# A nanobody interface along the strands of a DUF6916 protein

An arginine at the end of a strand marks this site on a DUF6916 domain-containing protein from Alphaproteobacteria, offering a backbone for hydrogen bonding and a long side chain for packing. All structures and shifts in binding described here were computed, not measured.

Target sequence: MDIAALTIQHFAPRVGESFAVETGQPGPLRIVLREAAVLSARGRPDGRDGFQLLFEGEGPYCLAQLTHRLHHDALGELEMFLVPIAGDGNRFTYQAIFS

Starting nanobody: QWQLVESGGGLVQAGGSLRLSCTASGFTFSSLQFGWYRQTAGNEREWVALITSDSITSYADSVKGRFTISRDNAKNTVYLQMNSLKPEDTAVYYCTALERLSTTELTLYWGQGTPVTVSS

Structure prediction before any mutation:
């Protein structure tokens, strides 16, 4: 799927659903989409509205902050830059911003 | 009315250090996530670092180990300490603030940017 064509409407119906993350290790890691939110930009003339996704993953493995290949049955293959923004060793929250 | 004001940019020799500051007003500072982005001529903006309201930090691989983001809630200020600078770090650096308006709405605020030039 072309990431430039993605909108919040592709993801909003998928809140609560899991995505497989390709890690290069045996067996894919799975993360659950917990939030899809509209992101308005302020303070730049070229700032465009976008959206934020939050994913939750189980520990102890924390995904590296880089672009990951994801798979979802309805959306297919996606590349998404994930940033860990919270974690307690058992669960981690990852942020993706499409702006 | 809100403001994000960056300072501390300038010209520095490779291997040197700079500390960028971003002072925020018009926000509930302690509740926000802040970040730094940078942009070189002709390229898309590149994420550099973020710091959450709970002071969890994350960094782009290209700066990890060299840059440190921190916050001082009492001074409403976010810092980016940049050490071991390389010519590739030459860019305009932008402070950002992420504010949650509701469960479905966020605003990403951008400062005006502070230029950093690293000479070889």
């Amino acid at each position: 799927m072309d990431i430039a064509a993605l909108t919040i409407q592709h993801f909003a119906p998928r809140v609560g659903e899991s995505f497989a993350v390709e890690t290069g290790q045996p067996g894919p890691l799975r993360i659950v989409l917990r939030e899809a939110a509209v992101l308005s930009a302020r303070g730049r003339p070229d700032g465009r509205d976008g959206f934020q996704l939050l994913f939750e993953g189980e520990g102890p493995y924390c995904l590296a902050q880089l672009t990951h290949r994801l798979h979802h049955d309805a959306l297919g293959e996606l590349e998404m830059f994930l940033v860990p923004i919270a974690g307690d060793g058992n669960r981690f929250t990852y942020q993706a911003i499409f702006s | 009315q809100w403001q994000l004001v960056e300072s501390g940019g300038g010209l520095v020799q490779a291997g040197g250090s700079l500390r960028l500051s971003c002072t925020a007003s018009g926000f509930t500072f302690s509740s926000l996530q802040f970040g730094w982005y940078r942009q070189t001529a002709g390229n898309e903006r590149e994420w550099v670092a973020l710091i959450t309201s709970d002071s969890i930090t994350s960094y782009a691989d290209s700066v990890k180990g060299r840059f440190t983001i921190s916050r001082d809630n009492a001074k409403n200020t976010v810092y980016l300490q940049m050490n071991s600078l390389k010519p590739e770090d030459t860019a305009v650096y932008y402070c950002t603030a992420l504010e949650r308006l509701s469960t479905t709405e966020l605003t990403l605020y951008w400062g005006q940017g502070t230029p950093v030039t690293v000479s070889s």

Numbering is sequential along each chain rather than by an antibody scheme, and every change was made in the binder. Initially, the binder's CDR3 loop and Trp110 paired with the backbone of target Val38, Ser40 and that arginine, Arg42. CDR2 covered target Val83, Pro84 and Ile85.

## The CDR3 strand and CDR2 patch

Trial 1 changed Thr52 to Leu, Glu105 to Val and Thr107 to Leu, which on this prediction made binding much weaker. The threonines had rested on target Ile85 and Arg42 respectively, while Glu105 grazed target Ala37 and Val38. The variant could not be placed reliably, and no single change could be blamed.

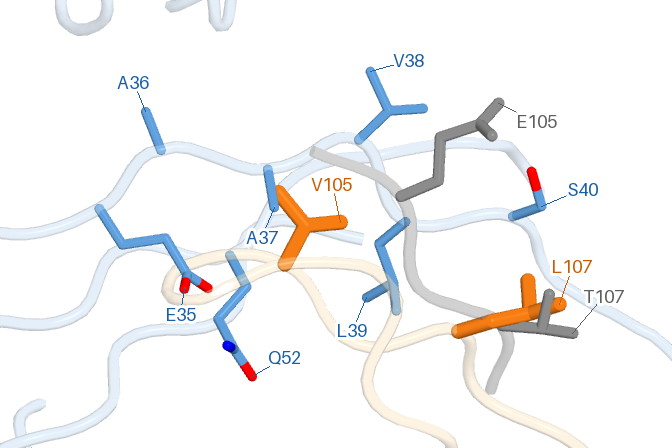
Glu105 to Val and Thr107 to Leu, overlaid on the earlier pose near target Ala37 and Val38, with old side chains gray, new ones orange and target residues blue. Only one of the repeated predictions is pictured each time, with dashes for its possible hydrogen bonds; some don't hold up in repeat predictions, and the text doesn't count them.

Trial 2 changed Leu108 to Trp, and predicted affinity rose. Tryptophan kept leucine's packing against target Leu39 and its backbone bonds to Ser40 and Arg42, while also reaching target Ile97 and Ser99. The broader ring probably buried more surface, although binder Leu106 lost contact with target Ala37 and Gln52. This variant became the current lead.

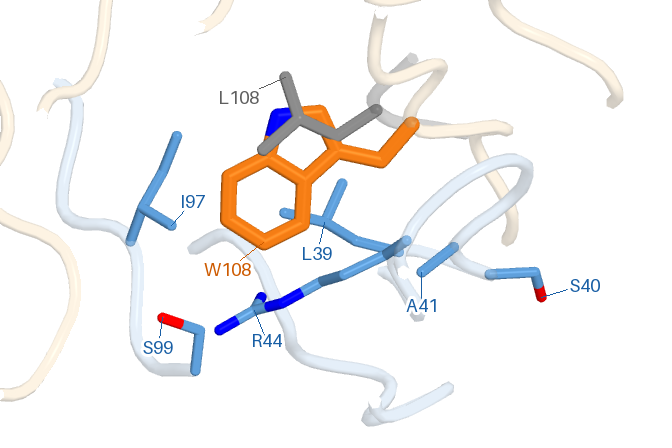
Leu108 to Trp beside target Leu39, Ile97 and Ser99.

In trial 3, Ser58 to Val, the modelled interaction suffered badly. Serine had formed a hydrogen bond with the backbone of target Pro84, which valine's side chain cannot do. That loss may explain why no dependable binding arrangement emerged.

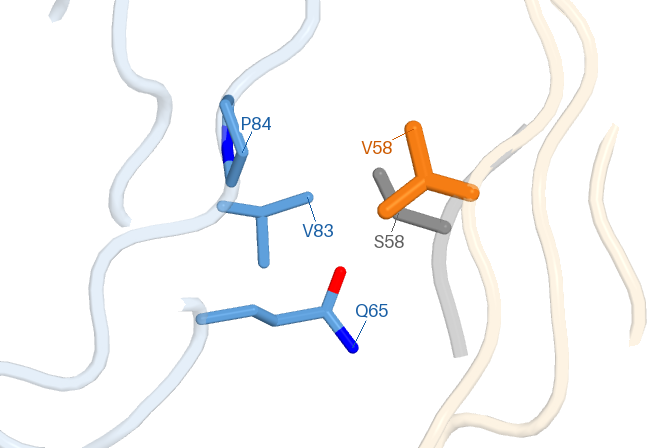
Ser58 to Val near target Gln65, Val83 and Pro84.

Trial 4 changed Ile56 to Phe and Tyr59 to Thr, and predicted binding went up. Where isoleucine had met only target Ile85, phenylalanine spanned Pro84 to Ala86, and position 59 kept its backbone hydrogen bond to target Gln65. Binder Leu106 regained its lost contacts, while Trp108 left target Ser99. Wider aromatic coverage plausibly helped, but neither change was tested alone. Both entered the current lead.

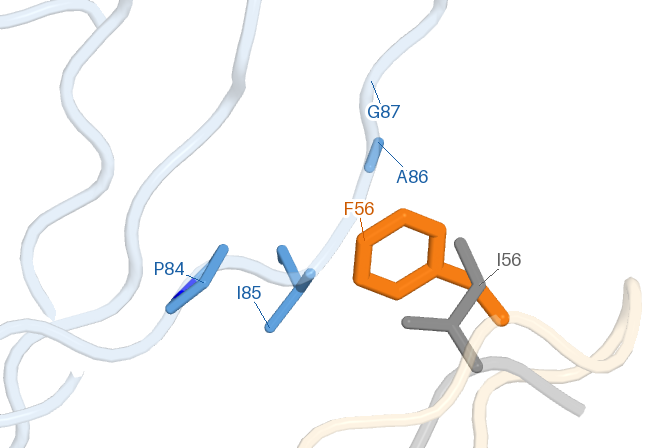
Ile56 to Phe beside target Pro84, Ile85, Ala86 and Gly87.

With Thr52 to Ser in trial 5, computed binding appeared greatly diminished. Threonine had lain against target Ile85, whereas serine met target Cys62 in a different binding orientation. The contacts did not explain why losing one methyl group had so large an effect.

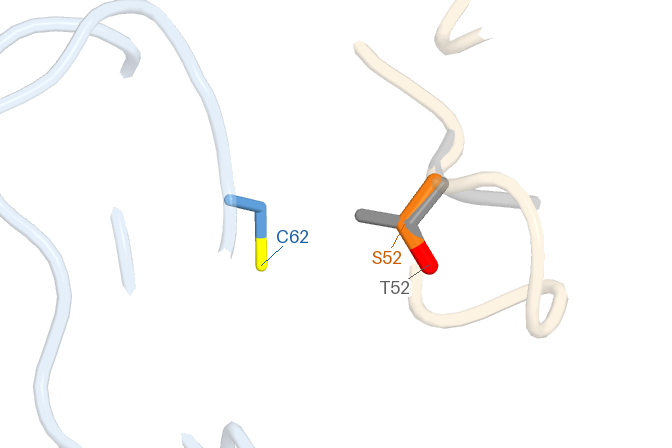
Thr52 to Ser near target Cys62, with the old binder overlaid on the variant's pose.

When trial 6 applied Leu106 to Tyr and Tyr109 to Arg, binding was expected to weaken sharply. Leucine had nestled among target Ala37, Leu39 and Gln52, and Tyr109 had leaned on target Arg42. No reliable complex was obtained. Crowding at 106 and charge repulsion at 109 were both possible causes.

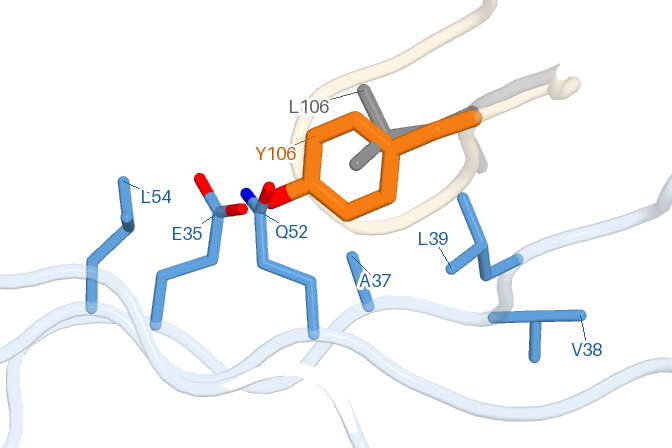
Leu106 to Tyr, overlaid on the earlier pose near target Ala37, Leu39 and Gln52.

Trial 7, Ser58 to Trp with Thr107 to Asp, was predicted to make binding far weaker. The old residues had bonded to target Pro84 and rested against target Arg42 respectively, but the variant's position was unresolved. As in trial 3, losing the small serine may have mattered, though the aspartate could also have contributed.

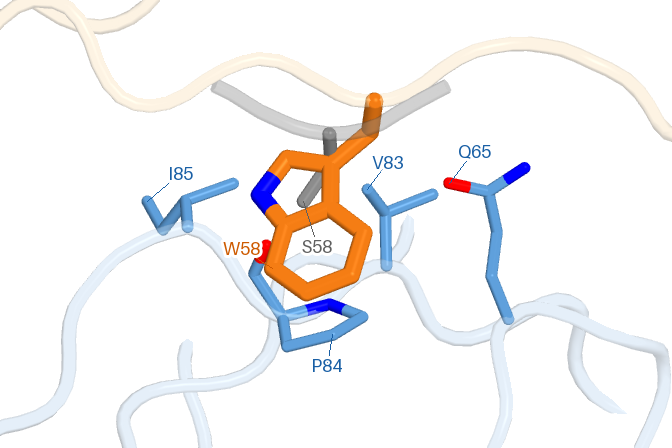
Ser58 to Trp near target Gln65, Pro84 and Ile85.

## Around target Leu39, Gln95 and Ile97

For Trp108 to Asp in trial 8, predicted affinity fell steeply. Aspartate still touched target Leu39 and gained a salt bridge to target Arg44, but lost the packing on Ile97 and the backbone bonds to Ser40 and Arg42. An ion pair apparently could not replace strand pairing and nonpolar burial.

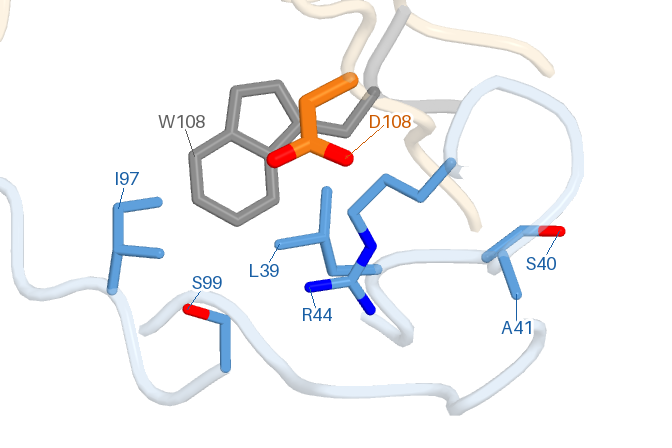
Trp108 to Asp beside target Leu39, Arg44 and Ile97.

Trial 9 combined Gln33 to Ile with Leu50 to Val, and the modelled interaction suffered. Glutamine had brushed target Ile85 and Gln95, while isoleucine made no lasting contact. Valine only skimmed target Val83 and Ile85, where leucine had packed. It may have been too short, although its effect was not isolated.

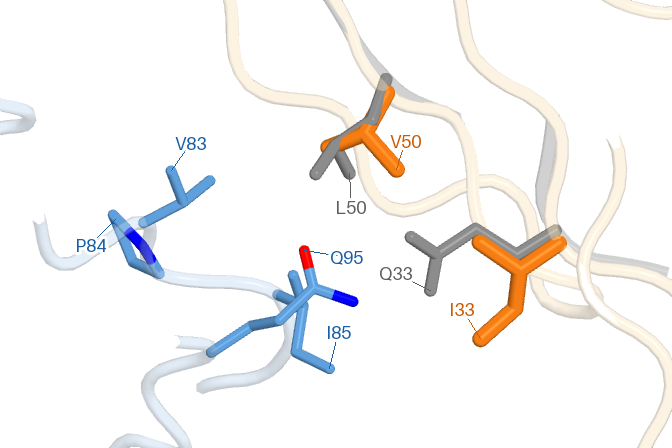
Leu50 to Val and Gln33 to Ile near target Val83, Ile85 and Gln95.

Trial 10 changed Gln33 to Val, Thr59 to Pro and Thr104 to Tyr, and predicted binding dropped sharply. The threonines had made backbone hydrogen bonds to target Gln65 and Val38 respectively. Proline lacks an amide hydrogen and could have disturbed the former, but without a trustworthy structure the cause remained open.

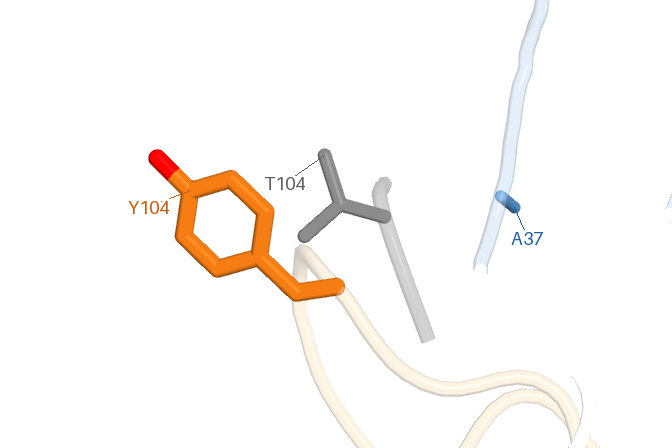
Thr104 to Tyr, overlaid on the earlier pose near target Ala37.

With Thr59 to Leu and Leu106 to Phe in trial 11, computed binding appeared much reduced. The binder shifted: position 59 lost target Gln65, and position 106 left the Val38 to Ser40 strand for target Pro60 and Tyr61. Together with trial 6, this suggested that rings fit poorly at 106, though neither trial isolated that position.

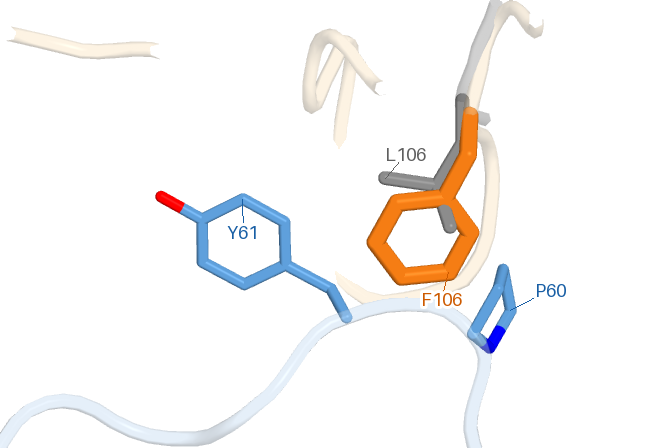
Leu106 to Phe near target Pro60 and Tyr61, with the old binder overlaid on the variant's pose.

When trial 12 applied Leu98 to Tyr, the association was expected to weaken greatly. Leucine had lightly touched target Leu39, Gln52 and Gln95. Tyrosine pressed against target Ile97, while binder Thr59 lost its bond to target Gln65, so the added bulk may have unsettled the wider interface.

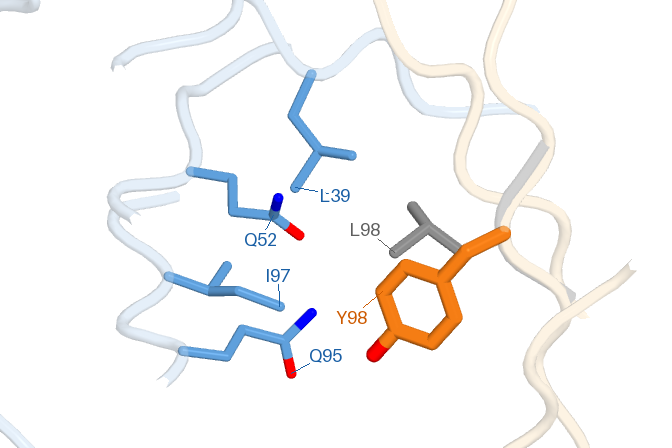
Leu98 to Tyr among target Leu39, Gln52, Gln95 and Ile97.

Trial 13 changed Leu106 to Val and Trp108 to Leu, which on this prediction made binding stronger. Both positions kept their backbone bonds and their contact with target Leu39, while giving up target Ala37 and Ile97 respectively. Binder Gln33 gained a hydrogen bond to target Gln95, and binder Thr103 settled against target Glu35. Since trial 2 had favored tryptophan, the preferred size at 108 probably depended on the rest of the binder. Both changes passed into the current lead.

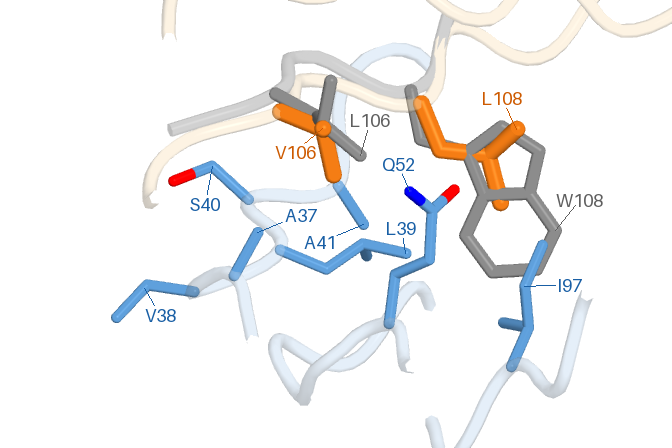
Leu106 to Val and Trp108 to Leu near target Leu39, Gln52 and Ile97.

## Target Glu35 and the Gln95 face

Trial 14 combined Thr52 to Ser, Thr59 to Tyr and Arg100 to Lys, and predicted affinity stayed about the same. Serine loosened the contact with target Ile85, tyrosine retained the backbone bond to target Gln65, and lysine preserved the salt bridge to target Glu35. Ser52 was thus tolerated here, unlike in trial 5. The current lead was kept.

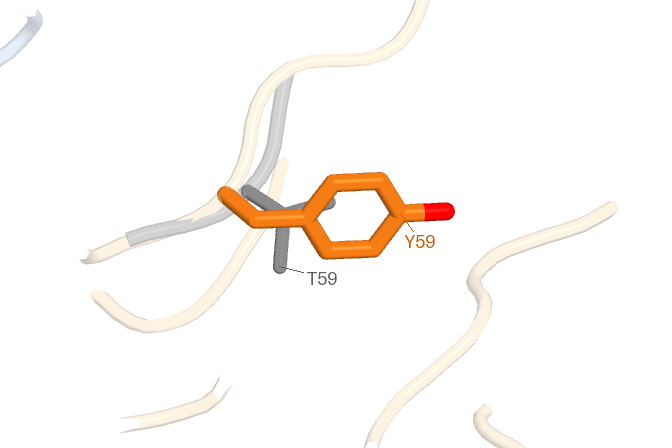
Thr59 to Tyr, with no target residue near enough to be drawn.

In trial 15, Thr103 to Trp, the modelled interaction suffered severely. Threonine had sat against target Glu35, whereas tryptophan merely grazed Glu35 and Ala37, and binder Thr59 lost its bond to target Gln65. A large ring seemed ill suited to this polar spot.

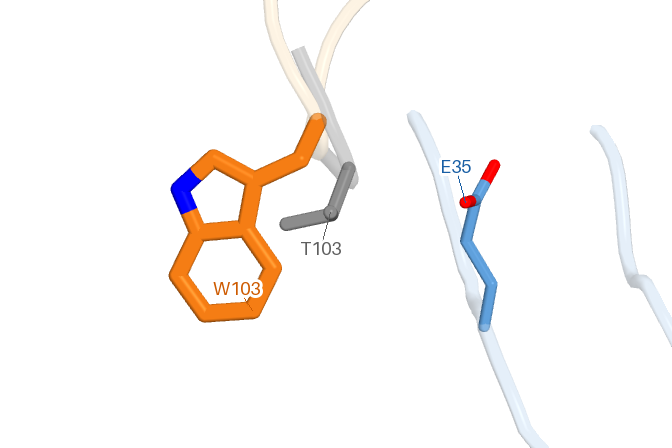
Thr103 to Trp beside target Glu35.

Trial 16 changed Arg100 to Thr, and predicted binding roughly stayed put. The salt bridge to target Glu35 disappeared with nothing in its place, suggesting that it contributed little, as is common for ion pairs exposed to water. The change was not carried forward.

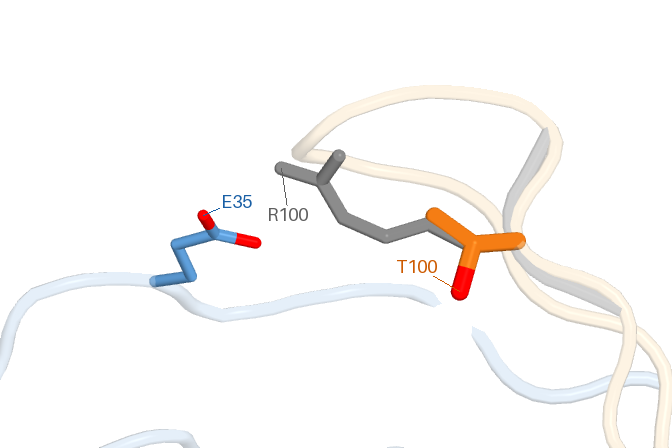
Arg100 to Thr near target Glu35.

With Leu98 to Ser in trial 17, computed binding appeared strongly diminished. Leucine had only brushed target Gln52 and Gln95, yet the variant could not be positioned with any certainty. Given that tyrosine also fared poorly, leucine may have supported the shape of CDR3.

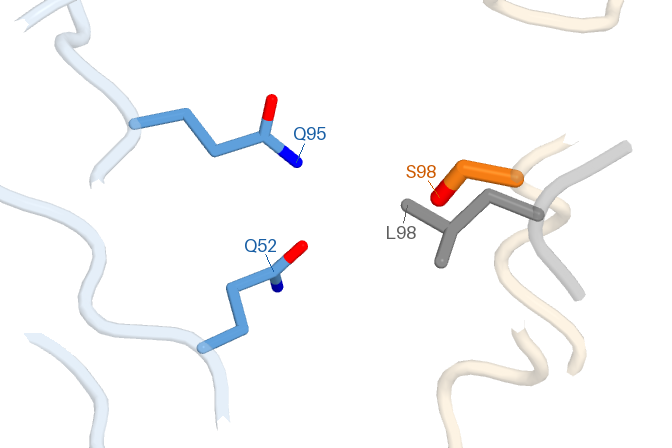
Leu98 to Ser near target Gln52 and Gln95.

When trial 18 applied Leu50 to Trp, Thr52 to Ser and Arg100 to Lys, binding was expected to strengthen. Tryptophan retained target Val83 and Ile85 and extended to Gln95 and Ile97. Serine eased away from target Ile85, and lysine kept the bridge to target Glu35. Binder Trp47 traded target Val83 for Ile97 and gained a backbone bond to target Gln65. Because Ser52 and Lys100 had featured in the neutral trial 14, Trp50 was a plausible contributor, but it was never tested alone. All three changes were kept.

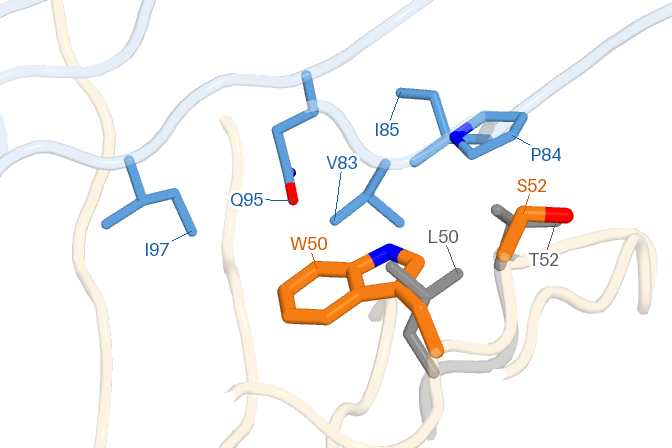
Leu50 to Trp and Thr52 to Ser near target Val83, Ile85, Gln95 and Ile97.

## The whole interface

The trial 18 variant ranked best overall, with predicted binding far better than the start. It differed from the starting nanobody at Trp50, Ser52, Phe56, Thr59, Lys100 and Val106.

Final sequence: QWQLVESGGGLVQAGGSLRLSCTASGFTFSSLQFGWYRQTAGNEREWVAWISSDSFTSTADSVKGRFTISRDNAKNTVYLQMNSLKPEDTAVYYCTALEKLSTTEVTLYWGQGTPVTVSS

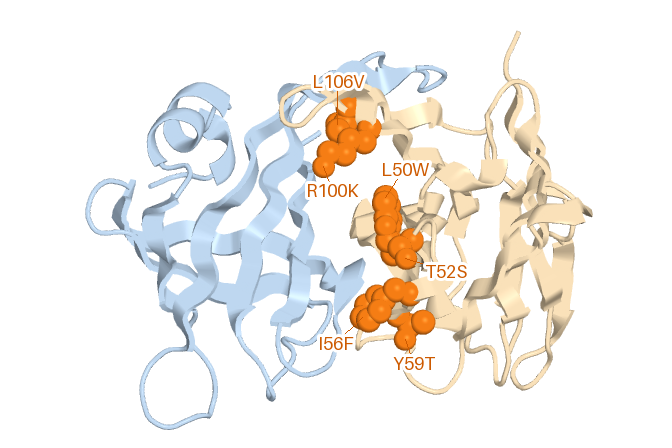
The final complex, with the target pale blue, the binder pale orange and side chains that differ from the start as orange spheres.

The predictions favored a binder whose backbone at 104, 106, 108 and 110 paired with target Val38, Ser40 and Arg42. Covering target Leu39 called for a compact aliphatic residue at 106 and a hydrophobic one at 108. Over target Val83 to Gly87, the preferred designs carried aromatic side chains at binder positions 50 and 56 and a small hydrogen-bonding serine at 58.

The salt bridge from binder position 100 appeared optional, and serine at 52 depended on context. The predictions argued against aspartate at 108, tryptophan at 103, replacing Ser58 or Leu98 and, less certainly, rings at 106 or a shorter side chain at 50.